A binder to this site must satisfy two kinds of chemistry at once. Exposed loops present acidic side chains and backbone groups that give up water only at a cost, while a neighbouring helix presents aromatic rings beside an arginine. The target is a glutamine-hydrolyzing GMP synthase from Phycisphaeraceae, possibly just one domain of it, and the binder is a nanobody. All structures and binding effects described here are computed, not measured.

Target sequence: MAIVVTEHHPLETAARLGEILRDHGHRLRVVKLHAGDSLPEDLDNIDGLVSMGGPMGVAETDQHDWIEPEMAFIKQAHDAGLPVTGICLGAQLIAKALGGEVATMDQPEIGWGEVETSFFGTVDPILFGVPWKTPQFHAHGDEVTKCPPGGTPIPLMSTKACKAQAFRVGMTTYGFQFHFEWNRELIGTFLETFKDWVTRSGFDADRVRSECDSRYDLYRHIGDRLCENLSTLVYPLDKRRSA

Starting nanobody: QVQLVESGGGLVQAGDSLRLSCAASGRTVSDFYMAWFRQAPGKEREFVAAITKAGKTTYYADSVRGRFTISKDNAKNTVNLRMNSLKSEDTAIYYCAAVEFYYGGSHKFPRLYDYWGQGTQVTVSS

Modelled complex:
């Protein structure tokens, strides 16, 4: 039994989330869609799904042949009651697959930004131990504009720029628009690799990188709490053994 | 060297239709994400419509959705904008733009496009 991890770009791996899942005894099956790997044909021996980030737009199915198959797989896993988590692009894929809407923002959200927890977030176990306002890392130009049906009346977390920073669908499907899983090295490599996009979007890549010195430790601590909550509450080993 | 040349602008009355064309040279339109932007006097350049390399995925500004259609013609090496039900607020210089790569969610930001035409004037009288 394994958790399938779909990757869309070489840099955007499961990172600390993957490490924490493995530390809790989960097996991970990485599917590198950007490298031509195929999705599983069925849900046999699959404990759940984690869909990672990437620089693609979910609407661009004519550019990336894995988008429609991945959305179908997400829906199949969700409908079967398997846990599903998406980060950044993965959150947008979940939203689109399950009847939500994704659209381009008026301005990209890049760099360090404080996410706020809504009332529904404060009572969701996934956010226990996560402060109501927390610095997190942002790297997106699209957003979920309508969360799928079957979740809470409003999203679990937001920023001023993006209302759906975290959302739930059903009991065990979660989307997170922000990055809580990236380590310091990956943040730095991202800012170097996509420096042109960051700069043209109106942000100072060097300043964002230097802000790691004051922001990263708290970000990491909070992000690790969230990874722990996902690993123990959304992907519990005891639940899989019971089934 | 990539060059983009717009054509098809003019003076029309409100409610009329108009078709803009952007001819590319140097490379094929299938190499690029392409877009139309417009700029009215005294205003900033604003997004109108965009189309992917393959030509199957399109995006529109809310103000033009349902009235304007962007398309590619690979045989003629053009990107076209069909504009129906024109309004006086559509009066602007219309620019064609192209870029080979962009990060997702970038199609409506002019600063992310590498190649630009010189523009064609569209004037809609009431």
């Amino acid at each position: 039994m394994a958790i399938v991890v779909t990757e869309h770009h070489p840099l955007e791996t499961a990172a600390r989330l993957g490490e924490i899942l493995r530390d809790h005894g989960h097996r991970l099956r990485v599917v590198k869609l950007h490298a031509g790997d195929s999705l599983p044909e069925d849900l046999d021996n699959i404990d759940g799904l984690v869909s990672m980030g990437g620089p693609m737009g979910v609407a661009e199915t004519d550019q990336h042949d894995w988008i429609e198959p991945e959305m179908a797989f997400i829906k199949q896993a969700h409908d079967a009651g398997l846990p599903v988590t998406g980060i950044c692009l993965g959150a947008q894929l979940i939203a689109k697959a399950l009847g939500g809407e994704v659209a381009t923002m008026d301005q990209p959200e890049i760099g360090w930004g404080e996410v706020e927890t809504s009332f529904f977030g404060t009572v969701d176990p996934i956010l226990f131990g996560v402060p109501w306002k927390t610095p997190q890392f942002h790297a997106h130009g699209d957003e979920v504009t309508k969360c799928p049906p079957g979740g809470t009346p409003i999203p679990l977390m937001s920023t001023k720029a993006c209302k759906a920073q975290a959302f739930r669908v059903g009991m065990t499907t979660y989307g997170f628009q922000f990055h809580f899983e990236w380590n310091r090295e990956l943040i730095g490599t991202f800012l170097e690799t996509f420096k042109d996009w960051v700069t043209r979007s109106g942000f100072d890549a060097d300043r964002v990188r230097s802000e790691c010195d004051s922001r990263y430790d708290l970000y990491r601590h909070i992000g690790d709490r969230l990874c722990e909550n996902l690993s123990t509450l959304v992907y519990p080993l005891d639940k899989r053994r019971s089934a | 060297q990539v060059q983009l040349v717009e054509s098809g602008g003019g003076l029309v009355q409100a409610g009329d239709s108009l078709r803009l064309s952007c001819a590319a040279s140097g490379r094929t339109v299938s190499d690029f994400y392409m877009a139309w932007f417009r700029q009215a006097p005294g205003k900033e350049r604003e997004f109108v419509a965009a189309i992917t390399k393959a030509g199957k995925t399109t995006y529109y500004a809310d103000s033009v959705r349902g009235r304007f259609t962007i398309s590619k013609d690979n045989a003629k090496n053009t990107v076209n904008l069909r504009m129906n039900s024109l309004k006086s607020e559509d009066t602007a210089i219309y620019y064609c733009a192209a870029v080979e790569f962009y990060y997702g969610g970038s199609h409506k930001f002019p600063r992310l496009y590498d190649y630009w035409g010189q523009g064609t004037q569209v004037t809609v009288s009431s």

Residues are numbered sequentially along each chain, not by an antibody scheme. Initially, the binder's CDR1 and CDR2 meet the target's loop from A59 to Q63. CDR3 reaches the target's P55, D142, the stretch from T104 to P108, and the helix bearing F194, W197 and R200. Each variant is built on the working design, the best so far, and compared with it.

The first edit is G104→Y in CDR3, where the glycine forms a backbone hydrogen bond with the target's P55. Once it is made, the binder is predicted to grip about as tightly as before, and glycine stays. The tyrosine lies against the target's G54, P55, F190, F194 and W197 and adds hydrogen bonds to E12 and the G141 backbone. Meanwhile the binder's T57 and Y59 lose contacts with the target's E60, which may offset the gain.

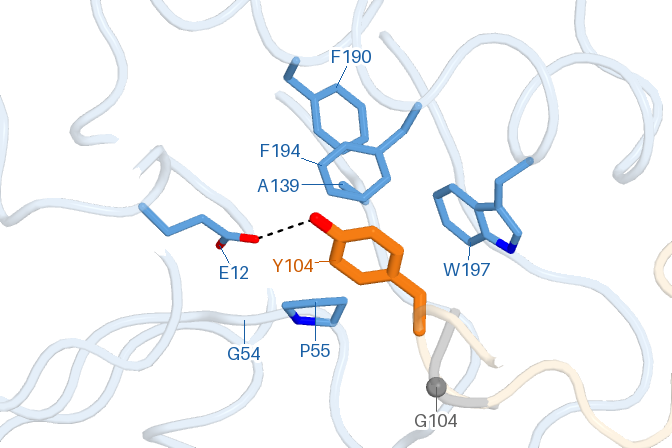
G104→Y near the target's P55, F190, F194 and W197, with the old side chain gray, the new one orange and target residues blue. The close-ups each come from a single predicted structure, whose polar contacts are dashed; the discussion ignores those that don't recur across predictions.

Next door, Y103→P replaces a ring that rests on the target's P55, F190, F194 and W197. This variant is likely to bind more tightly and becomes the working design. Proline touches only F194 and W197 here, though later models also place it against P55. Since it covers less surface, its advantage may lie in restricting the backbone, which would lower the cost of ordering CDR3.

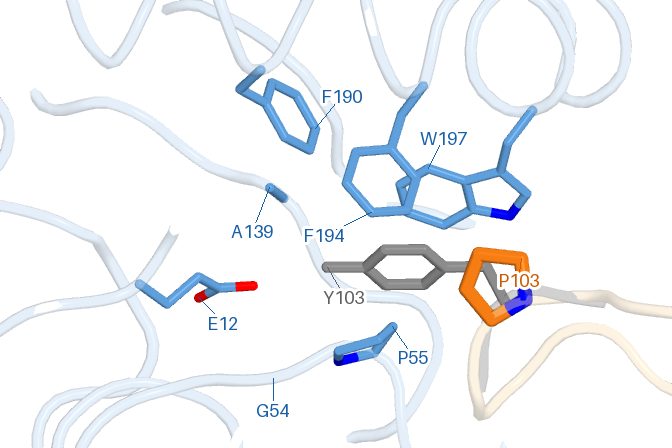
Y103→P beside the target's P55, F190, F194 and W197.

In CDR2, Y59→Q removes a tyrosine that lies against the target's E60 and hydrogen-bonds to it. The predicted result is worse, so tyrosine is retained. Glutamine only grazes the target's A59, and the binder's T52 and T57 also lose touch with E60. Although an amide can donate hydrogen bonds, it apparently cannot replace the reach and rigidity of the phenol.

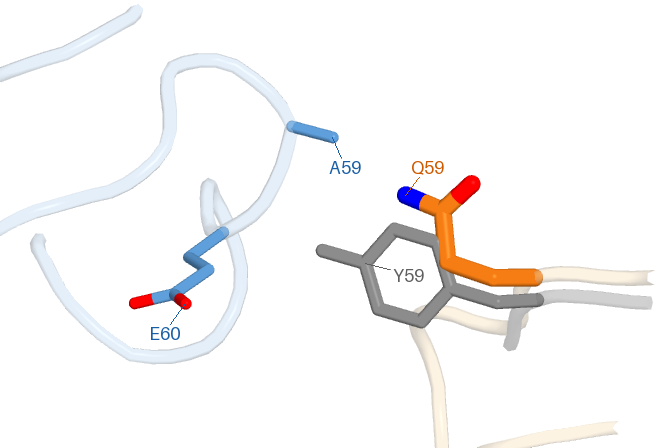
Y59→Q near the target's A59 and E60.

F109→I alters a CDR3 residue lying along the target's D106, Q107 and P108. Versus the working design, the variant is expected to bind better, and the edit is kept. Isoleucine holds on to P108 and reaches the target's S201, while the binder's R111 settles against the target's R200. A compact, branched side chain may fit between loop and helix more easily than a flat ring.

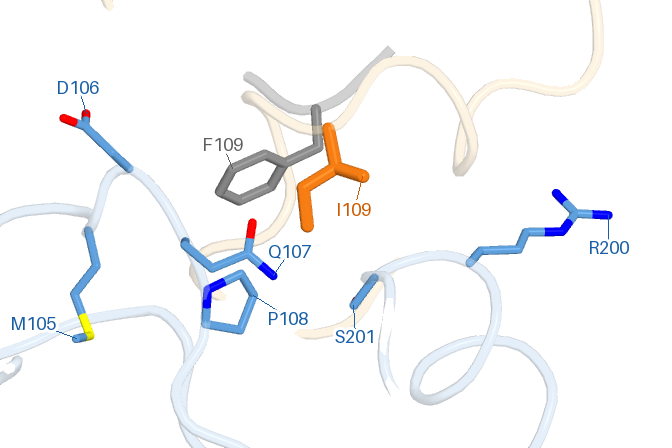
F109→I among the target's D106, Q107, P108 and S201.

K53→P and L112→M come together. The CDR2 lysine scarcely reaches the target's Q63, and the CDR3 leucine sits against the target's W197 and R200. With both edits, the modelled binder grips better, and both are carried forward. Proline makes fuller contact with Q63, while methionine keeps the leucine's partners and adds S201 and a backbone hydrogen bond to R200. A stiffer CDR2 or a more adaptable hydrophobic side chain could each help, but neither is tested alone.

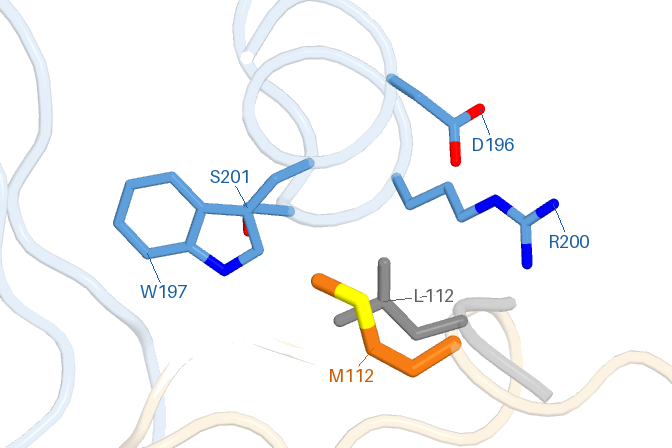
L112→M beside the target's W197, R200 and S201.

Another pair is Y33→I and G104→W. The binder's Y33, in CDR1, touches and hydrogen-bonds to the target's E60, while its G104 bonds to the target's P55 backbone. Once these edits are made, the predicted grip is far looser, and both are discarded. Tryptophan makes broad contact, including the target's H140, F190, F194 and W197, but isoleucine finds no lasting partner, and the binder's T52 and T57 slip from E60. Disruption around that glutamate is a plausible cause, although strain from the bulky tryptophan cannot be excluded.

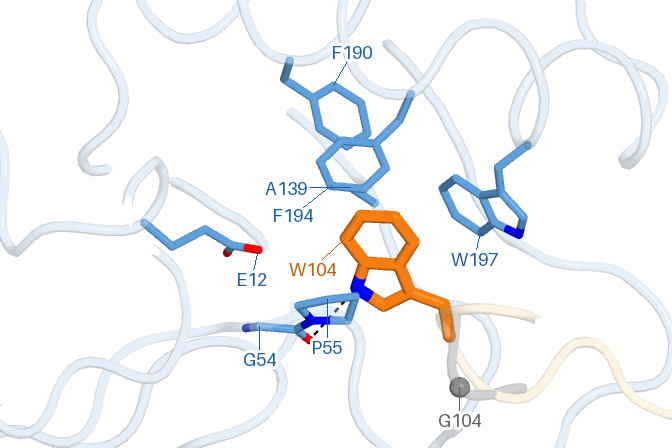
G104→W among the target's G54, P55, F190, F194 and W197.

T57→V is combined with P103→Y. The CDR2 threonine hydrogen-bonds to the target's D62 and A59 backbone, and the proline touches the target's P55, F194 and W197. The variant is likely on par with the working design, which stands. Valine keeps nonpolar contact and the backbone bond to D62 but lacks the hydroxyl's bonds. Tyrosine regains the target's F190, while the binder's G105 loses its bond to D142. Given proline's earlier advantage, the edits may offset each other, but the contacts do not settle this.

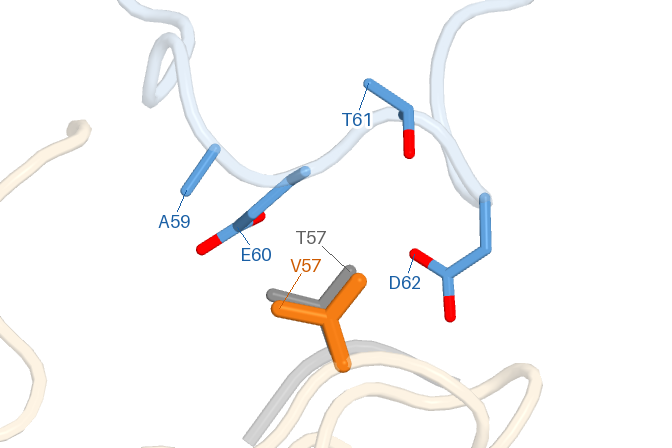
T57→V against the target's A59, E60 and D62.

G104→F again replaces the glycine bonded to the target's P55 backbone, this time as a single edit. The computed outcome is equivalent, and the edit is not adopted. Phenylalanine meets the target's F190, F194 and W197 and adds a backbone bond to G141, but the binder's G105 lets go of D142. As with tyrosine, filling this space seems to cost contacts elsewhere.

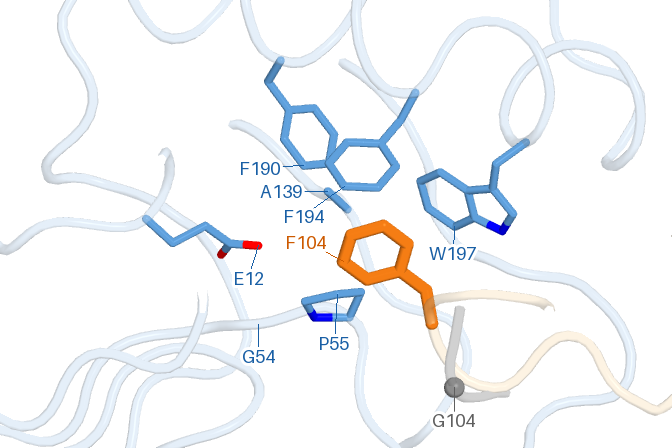
G104→F facing the target's P55, F190, F194 and W197.

K108→H changes a CDR3 lysine that forms a salt bridge with the target's D106 and a hydrogen bond to the T104 backbone. The variant is predicted to bind as well as the working design, so lysine remains. Histidine touches D106 and bonds to the target's backbone at M105 and D106, and the binder's F101 gains contact with P55. The salt bridge appears replaceable, perhaps because water competes for its charges.

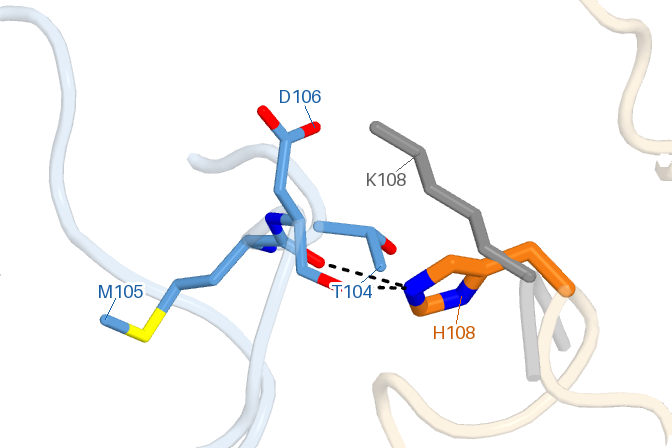
K108→H alongside the target's T104, M105 and D106.

Y33→H exchanges the tyrosine bonded to the target's E60 for a smaller polar ring. With this edit, the modelled binder grips worse, and it is set aside. Histidine hardly meets E60, and the binder's Y59 no longer lies against that residue. The imidazole is probably too short to place a donor where the hydroxyl sat.

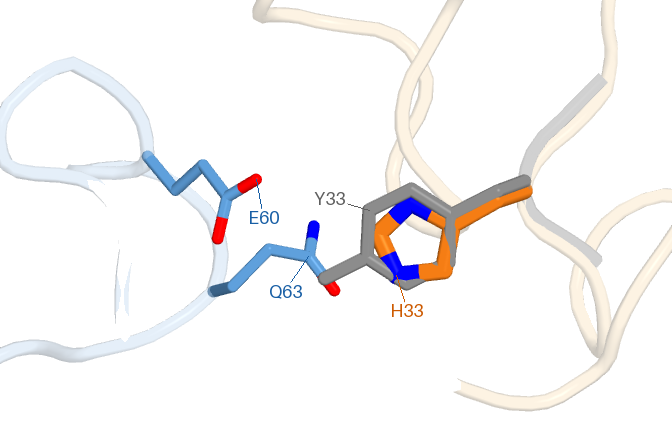
Y33→H near the target's E60 and Q63.

Y33→F keeps the ring and removes only the hydroxyl that bonds to the target's E60. The binder is then expected to hold more loosely, so tyrosine stays. Phenylalanine merely brushes E60, the binder's Y59 loses its hydrogen bond there, and its T52 and T57 lose contact too. Together with the histidine and isoleucine variants, this suggests that the hydroxyl holds the glutamate where several binder residues can use it.

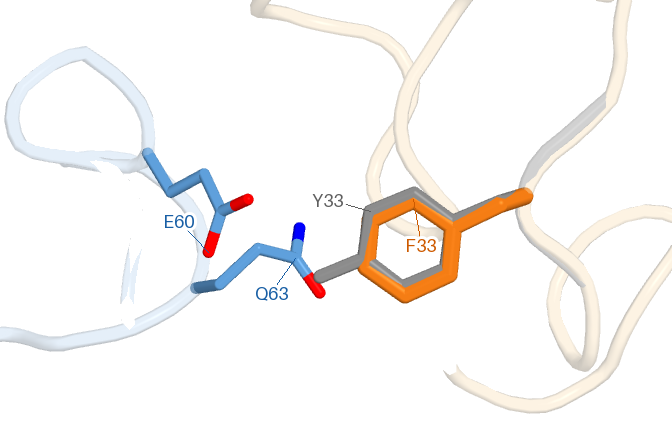
Y33→F near the target's E60 and Q63.

A54→R lengthens a CDR2 residue that touches the target's D62. Binding is likely on par with the working design, and alanine is kept. Arginine contacts D62 and Q63 and hydrogen-bonds to both, but forms no salt bridge despite the acidic surroundings. Immobilizing its long side chain may cost as much as these contacts return.

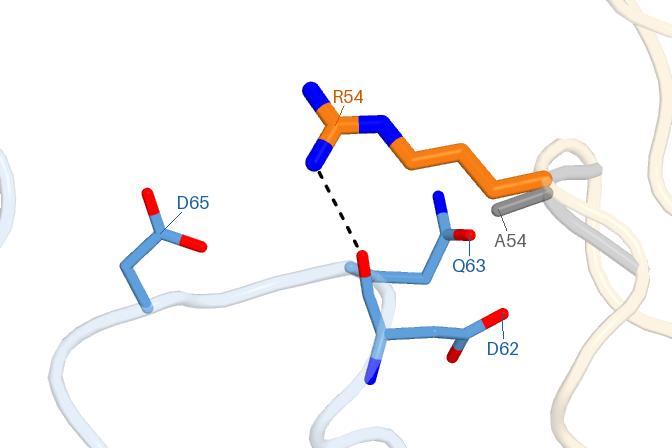
A54→R near the target's D62, Q63 and D65.

R111→K shortens a CDR3 residue that lies against the target's R200 and hydrogen-bonds to it through both side chain and backbone. The prediction is again equivalent, leaving arginine in place. Lysine retains only the bond from its own backbone, which suggests that the guanidinium group contributes little.

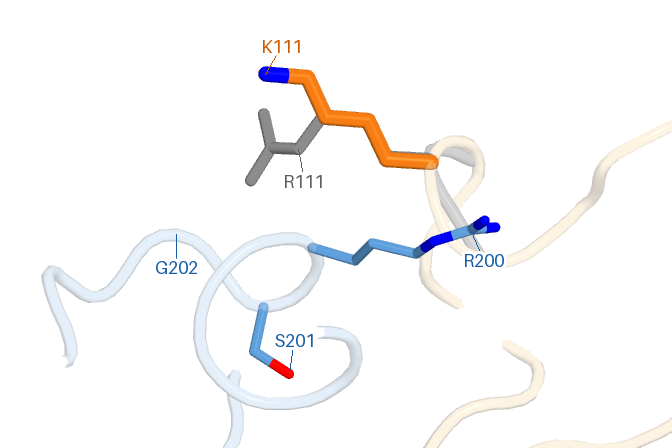
R111→K beside the target's R200, S201 and G202.

G105→T adds a side chain to a CDR3 glycine whose backbone bonds to the target's D142. Versus the working design, this variant is computed to bind worse and is dropped. Threonine touches and hydrogen-bonds to the target's T104 and D142, but the original backbone bond disappears. A β-branched residue may distort a loop conformation that glycine adopts easily.

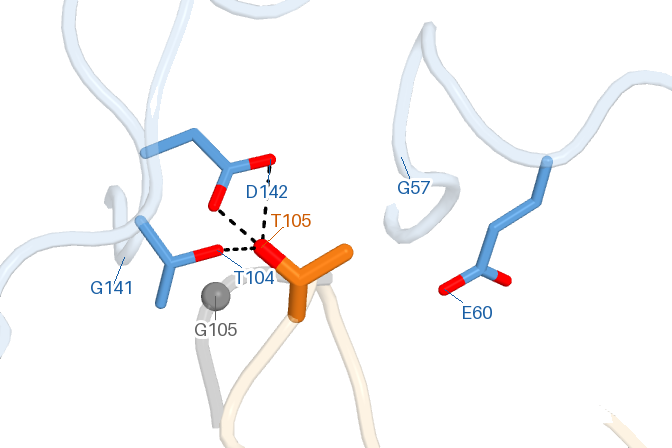
G105→T between the target's T104 and D142.

P103→L and D114→G are made together in CDR3. The proline contacts the target's P55, F194 and W197, and the aspartate forms a salt bridge with the target's R200. With these edits the predicted grip is worse, and neither is kept. Leucine preserves the proline's contacts, whereas glycine makes no stable contact with the target. The lost charge pair, a more flexible loop, or both could be responsible.

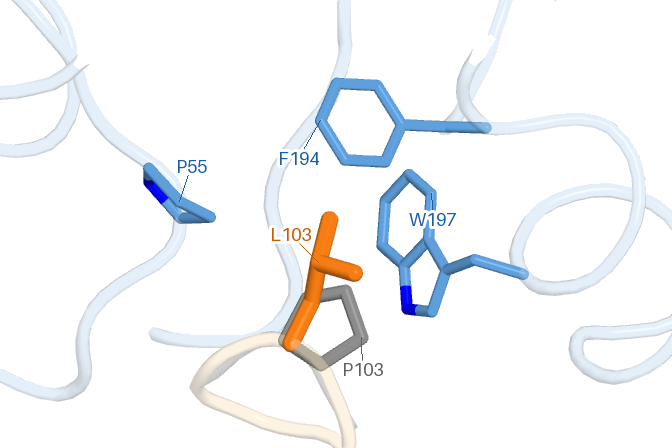
P103→L against the target's P55, F194 and W197.

K108→W puts a large aromatic in place of the lysine that pairs with the target's D106 and bonds to the T104 backbone. Once it is made, the binder is predicted to grip about as tightly, and the working design is unchanged. Tryptophan lies along the target's D106 and Q107, and the binder's F101 again reaches P55. As with histidine, other contacts seem to compensate for the salt bridge.

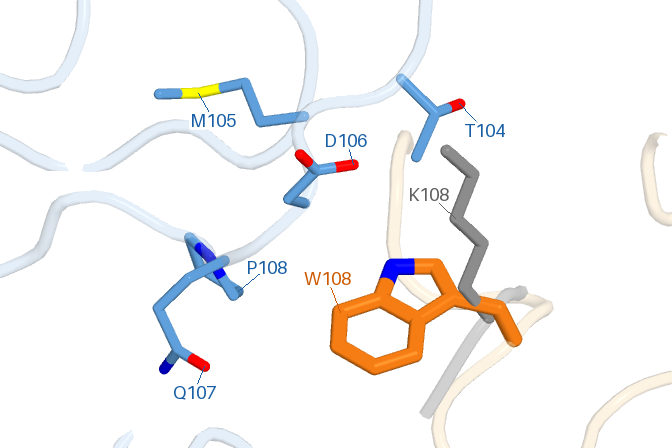
K108→W along the target's D106, Q107 and P108.

The best design overall therefore carries K53→P, Y103→P, F109→I and L112→M. It is predicted to bind far better than the starting nanobody, with a confidently modelled interface.

Final nanobody: QVQLVESGGGLVQAGDSLRLSCAASGRTVSDFYMAWFRQAPGKEREFVAAITPAGKTTYYADSVRGRFTISKDNAKNTVNLRMNSLKSEDTAIYYCAAVEFYPGGSHKIPRMYDYWGQGTQVTVSS

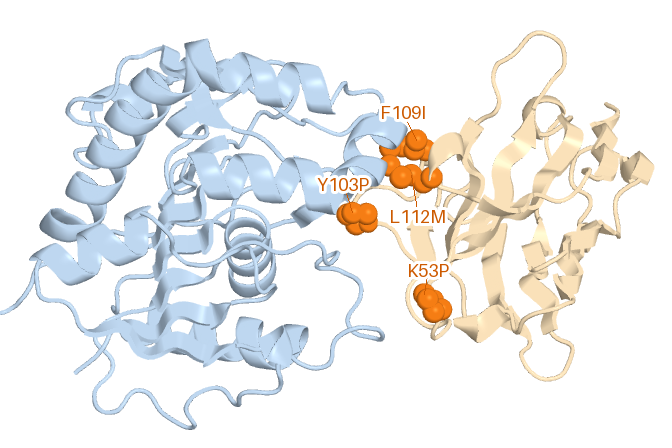
The final complex, with the target pale blue, the binder pale orange and the side chains that differ from the start as orange spheres.

For this target, the predictions favor tyrosines at binder positions 33 and 59, both hydrogen-bonded to the target's E60 and supported by CDR2 contacts with D62 and Q63. In CDR3 they favor proline at 103 against the target's F194 and W197, a compact hydrophobe at 109 against P108, and glycine at 105 beside D142. Proline at 53 and methionine at 112 are supported only as a pair, and aspartate at 114 is prudent to keep opposite the target's R200, though it is never changed alone. Binder positions 54, 108 and 111 tolerate the substitutions tried, and tyrosine or phenylalanine at 104 adds contact without predicted gain. The edits to avoid are threonine at 105 and those that remove either tyrosine hydroxyl from the target's E60.